Recognition of a 2Fe-2S ferredoxin-type protein by an antibody Fv

The target, a 2Fe-2S ferredoxin-type domain-containing protein from Alphaproteobacteria: MPKITFKYHNGETVTVQEKNNLSVLEIAHKNDIDLEGACEGSLACSTCHVIVEPSWFSRLNLPSWDEEDMLDLASNLTPTSRLGCQILLTEKLDGLVVYIPSFQHDVRENEK

The starting antibody, heavy and light variable domains: VH: EVQLVQSGAEVKKPGSSVKVSCKASGGNFINDEISWVRQAPGQGLEWMGGILPLFDTANYAQKFQGRVTITADESTSTAYMELSSLRSEDTAVYYCARVSATPYSGFDSWGQGTLVTVSS VL: NFMLTQPHSVSESPGKTVTISCTRSSGSIDDIRVYWYQQRPGSAPTTVIYRNDKRRSGVPDRFSGSIDSSSNSASLTISGLKTEDEADYYCQSFDSSLFAWVFGGGTKLTVL

A model of the two together, with the target as the first chain:
């Protein structure tokens, strides 16, 4: 079963193992990791925003056009930002490291 | 708007090192990538490397691996590029550039450039 | 890893349309995002197109970007060509496998 490590902005880390082909968002929810994902992986929000450790980012498939457009709505973006619902954990990604942003806000939530 | 201000022009002898600074204002320095691009006279743009301050992680083009060191100082919002073992072919304008807050918008802000001349 | 190949120069008359190609050497153009920069003599480059076909704010709508999967290339098209468009143009993309940016060789546009 592949492992994933979630790192928080305060330095805390949580490493979990799950079966293949669960999304990072699904794994976070199953293990009570504080990752919002308001649209439940429907690609209708950016609140499952995670920051991928650069050494791991190169091993991920490119995001879809829809993911890129949705990422534009996330706060605190970095060059290695992804949506957690769009990353499937497989044995090829065993040991994946992601950071949970300190603020998970979809910029549309500030609009009238 | 992000603004990038680079240190002034330098004249160097072969075999020495140069360190160019790039001070960012505006934007979110900790989350942004700062890349370094050089351009020799009459030549094209050449990516040298970049740094992600959030991870304190620098990546380098293979051509410069071992000669270039890129660092960041979060307290001053300043990135640095140091190129060692200088040769005459290292004469170029050196630019810093910010990768957009979205990782897919490319370089959206450029410094003014720093001319480094290597001559004996 | 891959290279981006541009013609060394193109020229066209004012009011006409010019197209600058950018061909990916290995792998599919559909698996990357292409960016276009304009550089006038003595100046830093400025962004004109990002993510294949999106214009940066302030760029005239006579500038457009496109992708041609069959030729494995991107294109920058400038219609209604003006003398002020005379500059060097660079395509660029990110190679996620190397975590590295790749520039094309550049194209000098002459407006006669």
């Amino acid at each position: 079963m592949p492992k994933i490590t979630f790192k928080y902005h305060n330095g805390e880390t949580v490493t979990v193992q799950e079966k293949n082909n669960l999304s990072v968002l699904e794994i976070a929810h199953k293990n009570d990791i504080d990752l919002e994902g308001a649209c439940e992986g429907s690609l209708a929000c950016s609140t499952c925003h995670v920051i991928v450790e650069p050494s791991w980012f190169s091993r991920l498939n490119l995001p879809s056009w829809d993911e890129e457009d949705m990422l534009d709505l996330a706060s605190n973006l970095t060059p290695t930002s992804r949506l957690g619902c769009q990353i499937l954990l497989t044995e090829k990604l065993d040991g994946l490291v992601v950071y949970i942003p300190s603020f998970q806000h979809d910029v549309r939530e500030n609009e009238k | 708007e992000v603004q990038l201000v680079q240190s002034g022009a330098e004249v160097k002898k072969p075999g020495s090192s140069v360190k160019v600074s790039c001070k960012a204002s505006g934007g979110n320095f900790i989350n942004d990538e700062i890349s370094w691009v050089r351009q020799a006279p009459g030549q094209g743009l050449e990516w040298m490397g970049g740094i992600l301050p959030l991870f304190d992680t620098a990546n380098y083009a293979q051509k410069f691996q071992g000669r270039v060191t890129i660092t960041a100082d979060e307290s001053t919002s300043t990135a640095y590029m140091e190129l060692s073992s200088l040769r005459s072919e290292d004469t170029a304008v050196y630019y810093c550039a910010r990768v957009s807050a979205t990782p897919y918008s490319g370089f959206d802000s450029w410094g003014q450039g720093t001319l480094v001349t290597v001559s004996s | 890893n891959f290279m981006l190949t541009q013609p060394h120069s193109v020229s066209e008359s004012p009011g006409k349309t010019v197209t600058i190609s950018c061909t990916r050497s290995s792998g599919s153009i559909d698996d990357i995002r292409v960016y276009w920069y304009q550089q006038r003599p003595g100046s830093a480059p400025t962004t004109v197109i990002y993510r294949n076909d999106k214009r940066r704010s302030g760029v005239p709508d006579r500038f457009s970007g496109s992708i041609d999967s069959s030729s494995n290339s991107a294109s920058l098209t400038i219609s209604g060509l003006k003398t002020e468009d005379e500059a060097d143009y660079y395509c660029q993309s990110f190679d996620s496998s190397l975590f590295a940016w790749v520039f094309g060789g550049g194209t000098k546009l002459t407006v006669l």

The site combined a largely nonpolar surface, including target I51, P54, F57, L77, P79 and Y99, with a helical stretch bearing W65 and the acidic E68, D69 and D72. The heavy chain lay mainly over the former and the light chain mainly over the latter. Antibody residues are marked heavy or light, and numbering runs sequentially along each chain.

Every structure and effect described here came from computational prediction, and none was measured. Each candidate was compared with the parent sequence, the best design up to that point.

Candidate 1. Light R33→K was paired with light N52→E. Both original residues touched target W65, and the arginine also made a salt bridge to E68 and a hydrogen bond to the P63 backbone. Against the parent sequence, the pair likely lost on binding and was dropped. The candidate could not be placed reliably on the target. An added negative charge may have suited the acidic helix poorly, but the two effects could not be separated.

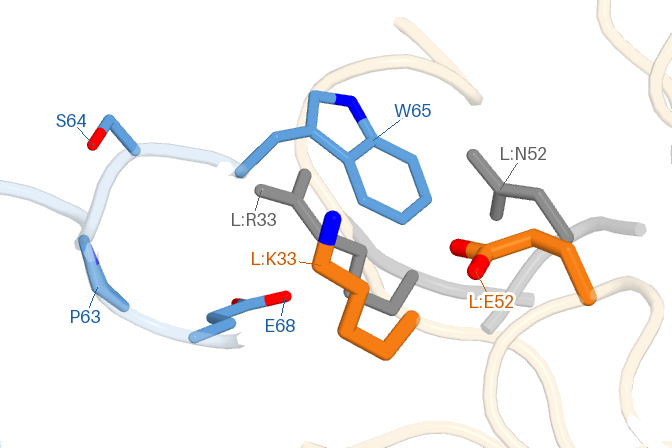
Light R33→K and N52→E near target P63, W65 and E68, with old side chains gray, new ones orange and target residues blue. These views use one predicted model apiece and draw its polar contacts as dashes; the discussion ignores those that don't recur across predictions.

Candidate 2. Heavy P103→H was paired with light S96→T. The CDR-H3 proline rested against target L77, while the CDR-L3 serine grazed target F57 and S58. With these changes, predicted binding came out far stronger, and both entered the parent sequence. The histidine lay against target P79 and hydrogen-bonded to its backbone, including through its own main chain. Heavy Y104 and light R33 also reached target L62. Proline lacks a backbone NH, so supplying one plausibly helped, although neither change was tested alone.

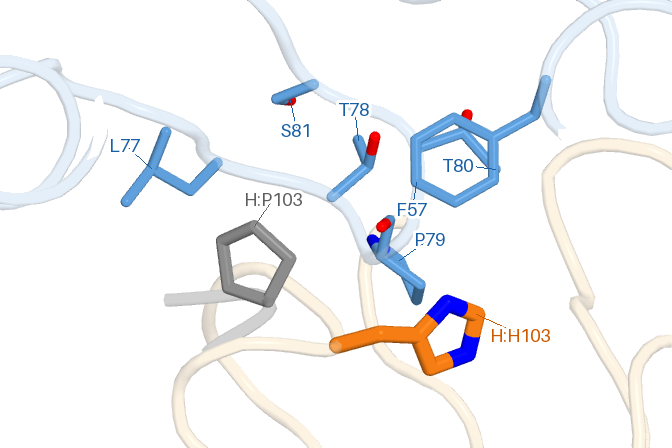
Heavy P103→H beside target F57, L77 and P79.

Candidate 3. Light R33→F replaced the CDR-L1 arginine that touched target L62 and W65 and bonded to E68 and the P63 backbone. Modelling indicated a greatly weakened interface, and the parent sequence stood. No dependable bound arrangement emerged. A phenyl ring can supply neither the salt bridge nor the side-chain hydrogen bond, which probably contributed.

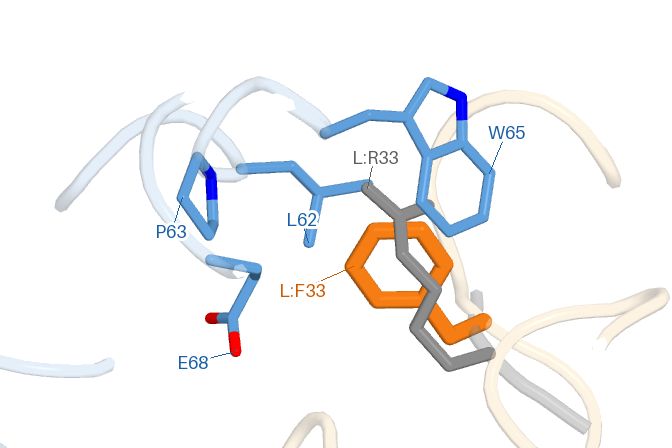
Light R33→F among target L62, P63, W65 and E68.

Candidate 4. Light F99→L altered a CDR-L3 residue lying against target P54, F57 and T80. The change was expected to weaken the complex and was not kept. Leucine retained only target P54, heavy H103 lost its main-chain bond, and heavy Y104 parted from target F57 and L62. The ring may therefore have helped seat the neighbouring CDR-H3.

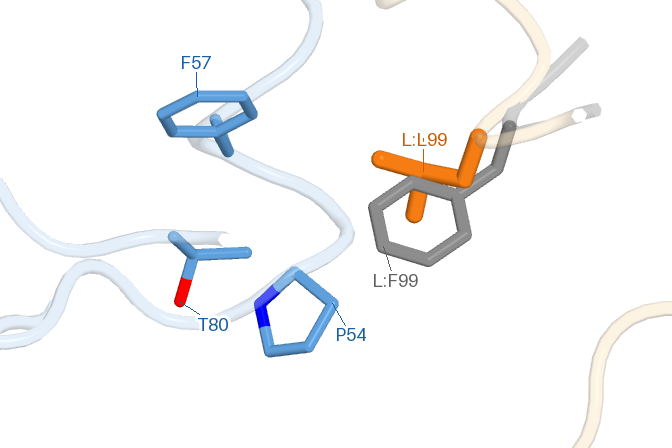
Light F99→L beside target P54, F57 and T80.

Candidate 5. Heavy N28→I altered a CDR-H1 residue that only brushed target N76. It seemed to enhance predicted affinity and was carried forward. Isoleucine remained just as peripheral. Elsewhere, heavy T102 gained target L71 and heavy H103 gained target F57, while a hydrogen bond to target P79 and some packing on E68 and P54 disappeared. These mixed shifts offered no clear explanation.

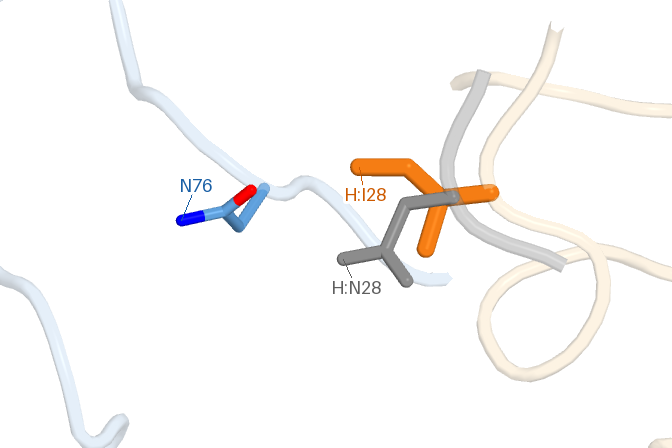
Heavy N28→I near target N76.

Candidate 6. Heavy T102→G was combined with the reversion light T96→S. The heavy threonine contacted target L71 and L77, and the light one skimmed target S58. The pair tended to worsen modelled binding, so both threonines stayed. Glycine made a main-chain hydrogen bond with target T78 and serine settled against target S58, but heavy E33 left target P79. Lost threonine packing and a more flexible loop may have outweighed the gains.

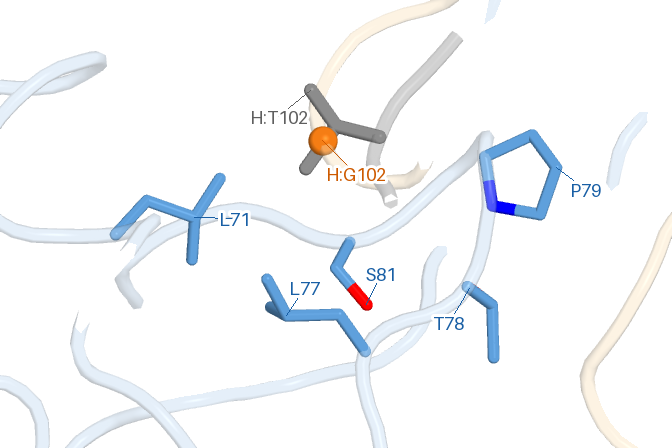
Heavy T102→G near target L71, L77 and T78.

Candidate 7. Heavy H103→I replaced a residue that touched target F57 and P79 and shared a main-chain hydrogen bond with the latter. Against the parent sequence, it likely won on binding, and it was adopted. Isoleucine preserved these interactions, and light F99 gained contact with target F57 and T80. The bond needed no imidazole, and a hydrocarbon side chain probably matched these nonpolar neighbours better.

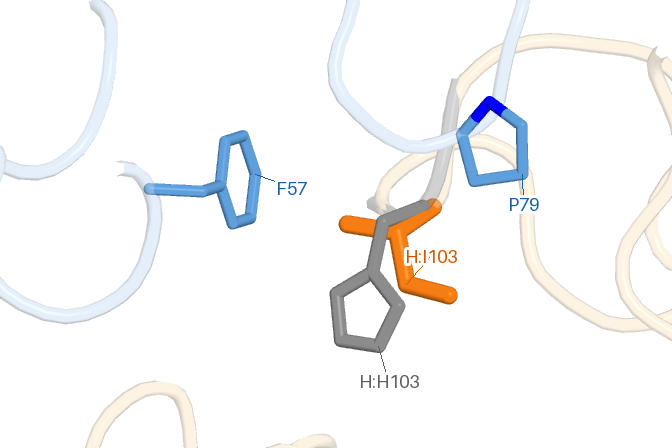
Heavy H103→I beside target F57 and P79.

Candidate 8. Heavy F55→M accompanied heavy S100→K. The CDR-H2 phenylalanine lay against target I51, P54 and Y99, whereas the serine scarcely reached target L77. With this pair, computed binding came out far weaker, and both were discarded. Each new residue kept its predecessor's partners, so the contacts did not explain the loss. A poorer fit of flexible methionine or difficulty accommodating lysine could have been responsible.

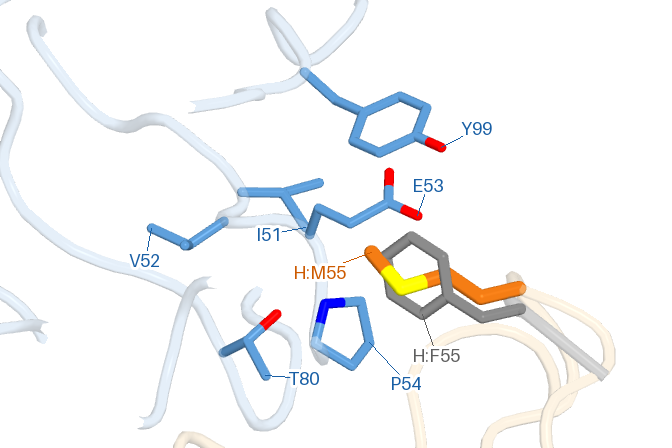
Heavy F55→M beside target I51, P54 and Y99.

Candidate 9. Heavy Y104→V accompanied light R51→H. The tyrosine covered target F57, L62 and P63, and the CDR-L2 arginine touched target W65 and formed salt bridges with E68 and D72. The prediction was a much weaker interface, and neither was retained. Valine touched only target E68, and histidine only target W65. Aromatic packing and charge pairing had vanished together, and either loss could have mattered.

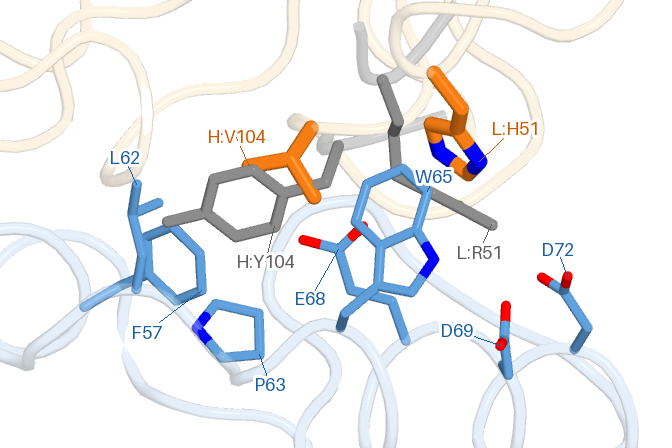
Heavy Y104→V and light R51→H near target F57, L62, W65, E68 and D72.

Candidate 10. Light F99→G removed the ring that met target F57 and T80. This was expected to weaken the complex, and phenylalanine stayed. Glycine made no persistent contact, although heavy Y104 and light R33 gained packing on target E68. As with leucine, the result suggested that this surface favoured a broad side chain.

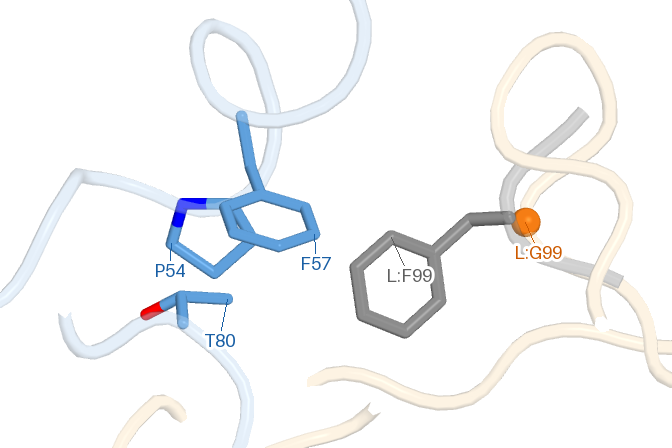
Light F99→G near target P54, F57 and T80.

Candidate 11. Heavy F55→L changed the residue spanning target I51, P54 and Y99. It seemed to diminish predicted affinity sharply and was rejected. Leucine kept target P54 and Y99 but missed I51, while light N52 lost target W65 and light F99 lost target F57. Hydrophobicity alone was apparently insufficient without the ring's reach and flat shape.

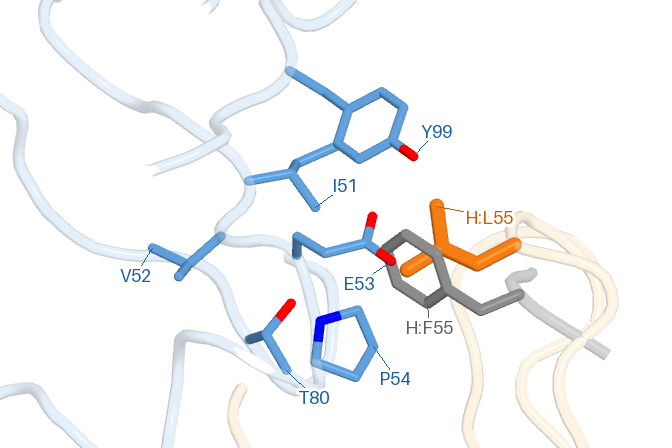
Heavy F55→L beside target I51, P54 and Y99.

Candidate 12. Light R33→L replaced the arginine that lay against target L62 and W65 and bonded to P63 and E68. The change tended to worsen computed binding and was set aside. Leucine merely grazed target L62. Heavy T102 gained a hydrogen bond to target E68 and light K54 met target W65, but these apparently did not make up for the arginine's interactions.

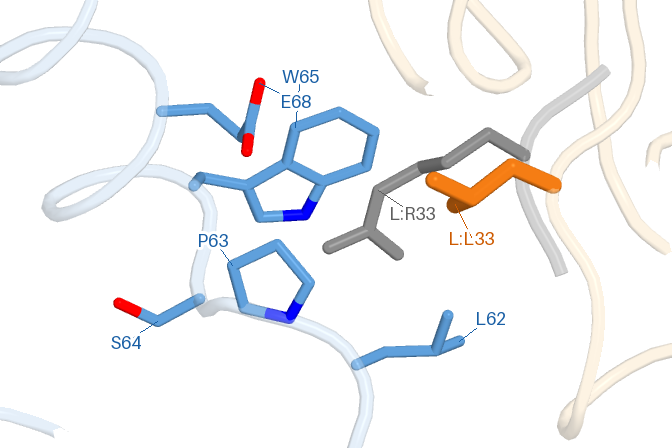
Light R33→L among target L62, P63, W65 and E68.

Candidate 13. Heavy L52→F was combined with heavy A101→D. The leucine contacted target P54 and P79, and the alanine lay at the fringe of L77, T78 and P79. Against the parent sequence, the pair likely lost heavily on binding and was dropped. Phenylalanine kept only target P79, and aspartate pressed against target L77. Either extra bulk or a charge beside a nonpolar residue might have been costly.

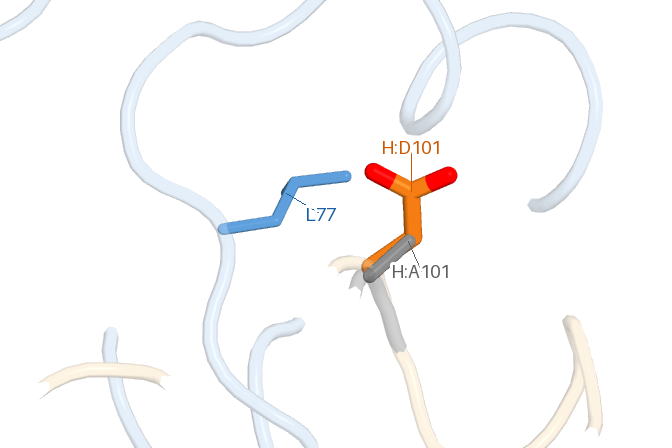
Heavy A101→D beside target L77.

Candidate 14. Heavy F55→Y added a hydroxyl to the ring touching target I51, P54 and Y99. With tyrosine, predicted binding came out weaker, and the parent sequence stood. Target P54 and Y99 remained in contact, but I51 did not. The penalty was smaller than with leucine, suggesting that the ring helped while the hydroxyl fitted poorly.

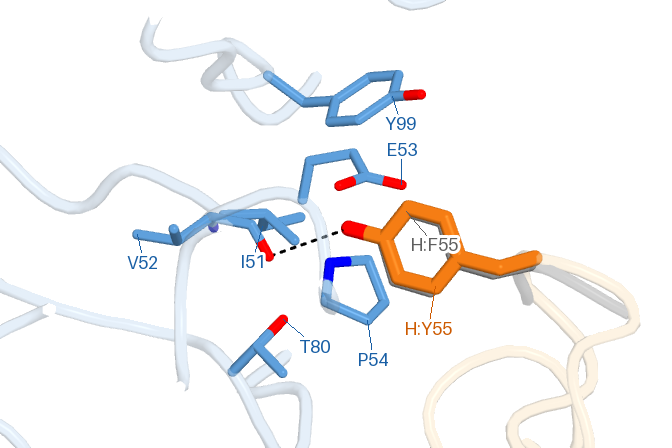
Heavy F55→Y beside target I51, P54 and Y99.

Candidate 15. Heavy E33→W was combined with light R33→E. The heavy glutamate rested on target P79, and the light arginine engaged target L62, P63, W65 and E68. Modelling indicated a severely weakened interface, and neither was kept. Tryptophan still touched target P79, but heavy L52 lost target P54 and P79. The new light glutamate sat close to target E68. Charge repulsion and crowding by tryptophan were both plausible causes.

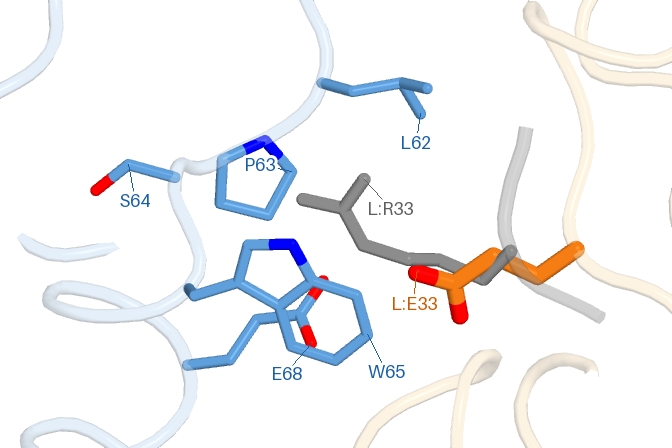
Light R33→E among target L62, P63, W65 and E68.

Candidate 16. Heavy Y104→D replaced the ring lying across target F57, L62 and P63. It was expected to weaken the complex greatly and was discarded. No binding geometry could be assigned with confidence. A short carboxylate probably left the nonpolar surface uncovered and may have been repelled by nearby target E68.

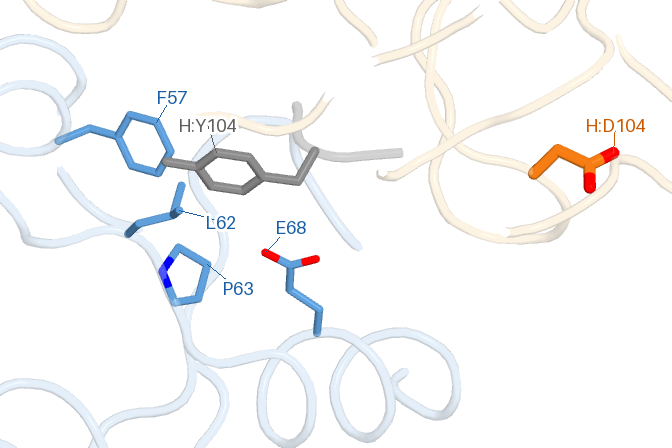
Heavy Y104→D, laid onto the parent's pose, near target F57, L62, P63 and E68.

The best design was candidate 7, which differed from the start by heavy N28→I, heavy P103→I and light S96→T. Its predicted binding was far better than that of the starting antibody, with moderate confidence in the modelled interface.

Its sequence: VH: EVQLVQSGAEVKKPGSSVKVSCKASGGIFINDEISWVRQAPGQGLEWMGGILPLFDTANYAQKFQGRVTITADESTSTAYMELSSLRSEDTAVYYCARVSATIYSGFDSWGQGTLVTVSS VL: NFMLTQPHSVSESPGKTVTISCTRSSGSIDDIRVYWYQQRPGSAPTTVIYRNDKRRSGVPDRFSGSIDSSSNSASLTISGLKTEDEADYYCQSFDTSLFAWVFGGGTKLTVL

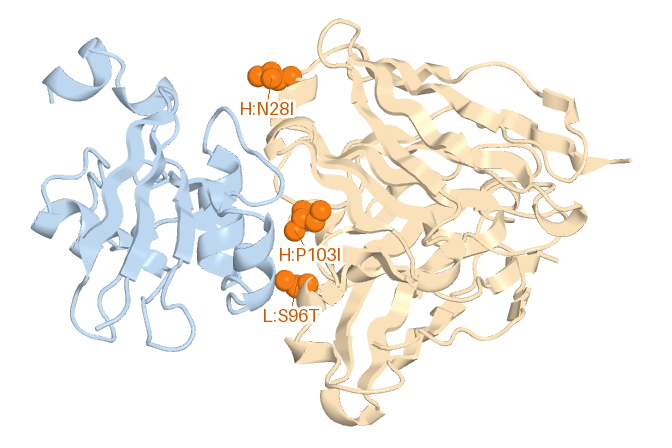
The whole final complex, with the target pale blue, the antibody pale orange and side chains that differ from the start as orange spheres.

Over the target's nonpolar surface, the predictions favoured closely fitted side chains. Heavy 103 did best with isoleucine, which offered a backbone NH to target P79 and hydrophobic packing against F57. Phenylalanine was preferred at heavy 55, over target I51, P54 and Y99, and at light 99, against target F57 and T80. Tyrosine was preferred at heavy 104, across target F57, L62 and P63. Heavy I28 helped for unclear reasons, whereas the contributions of light T96 and heavy T102 were never isolated.

At the acidic helix, the predictions favoured arginine at light 33, pairing with target E68 and the P63 backbone, and probably at light 51, pairing with target E68 and D72. They argued against hydrophobic replacements for light R33, acidic residues near target E68, and smaller or more polar substitutes for the aromatic residues that carried the interface.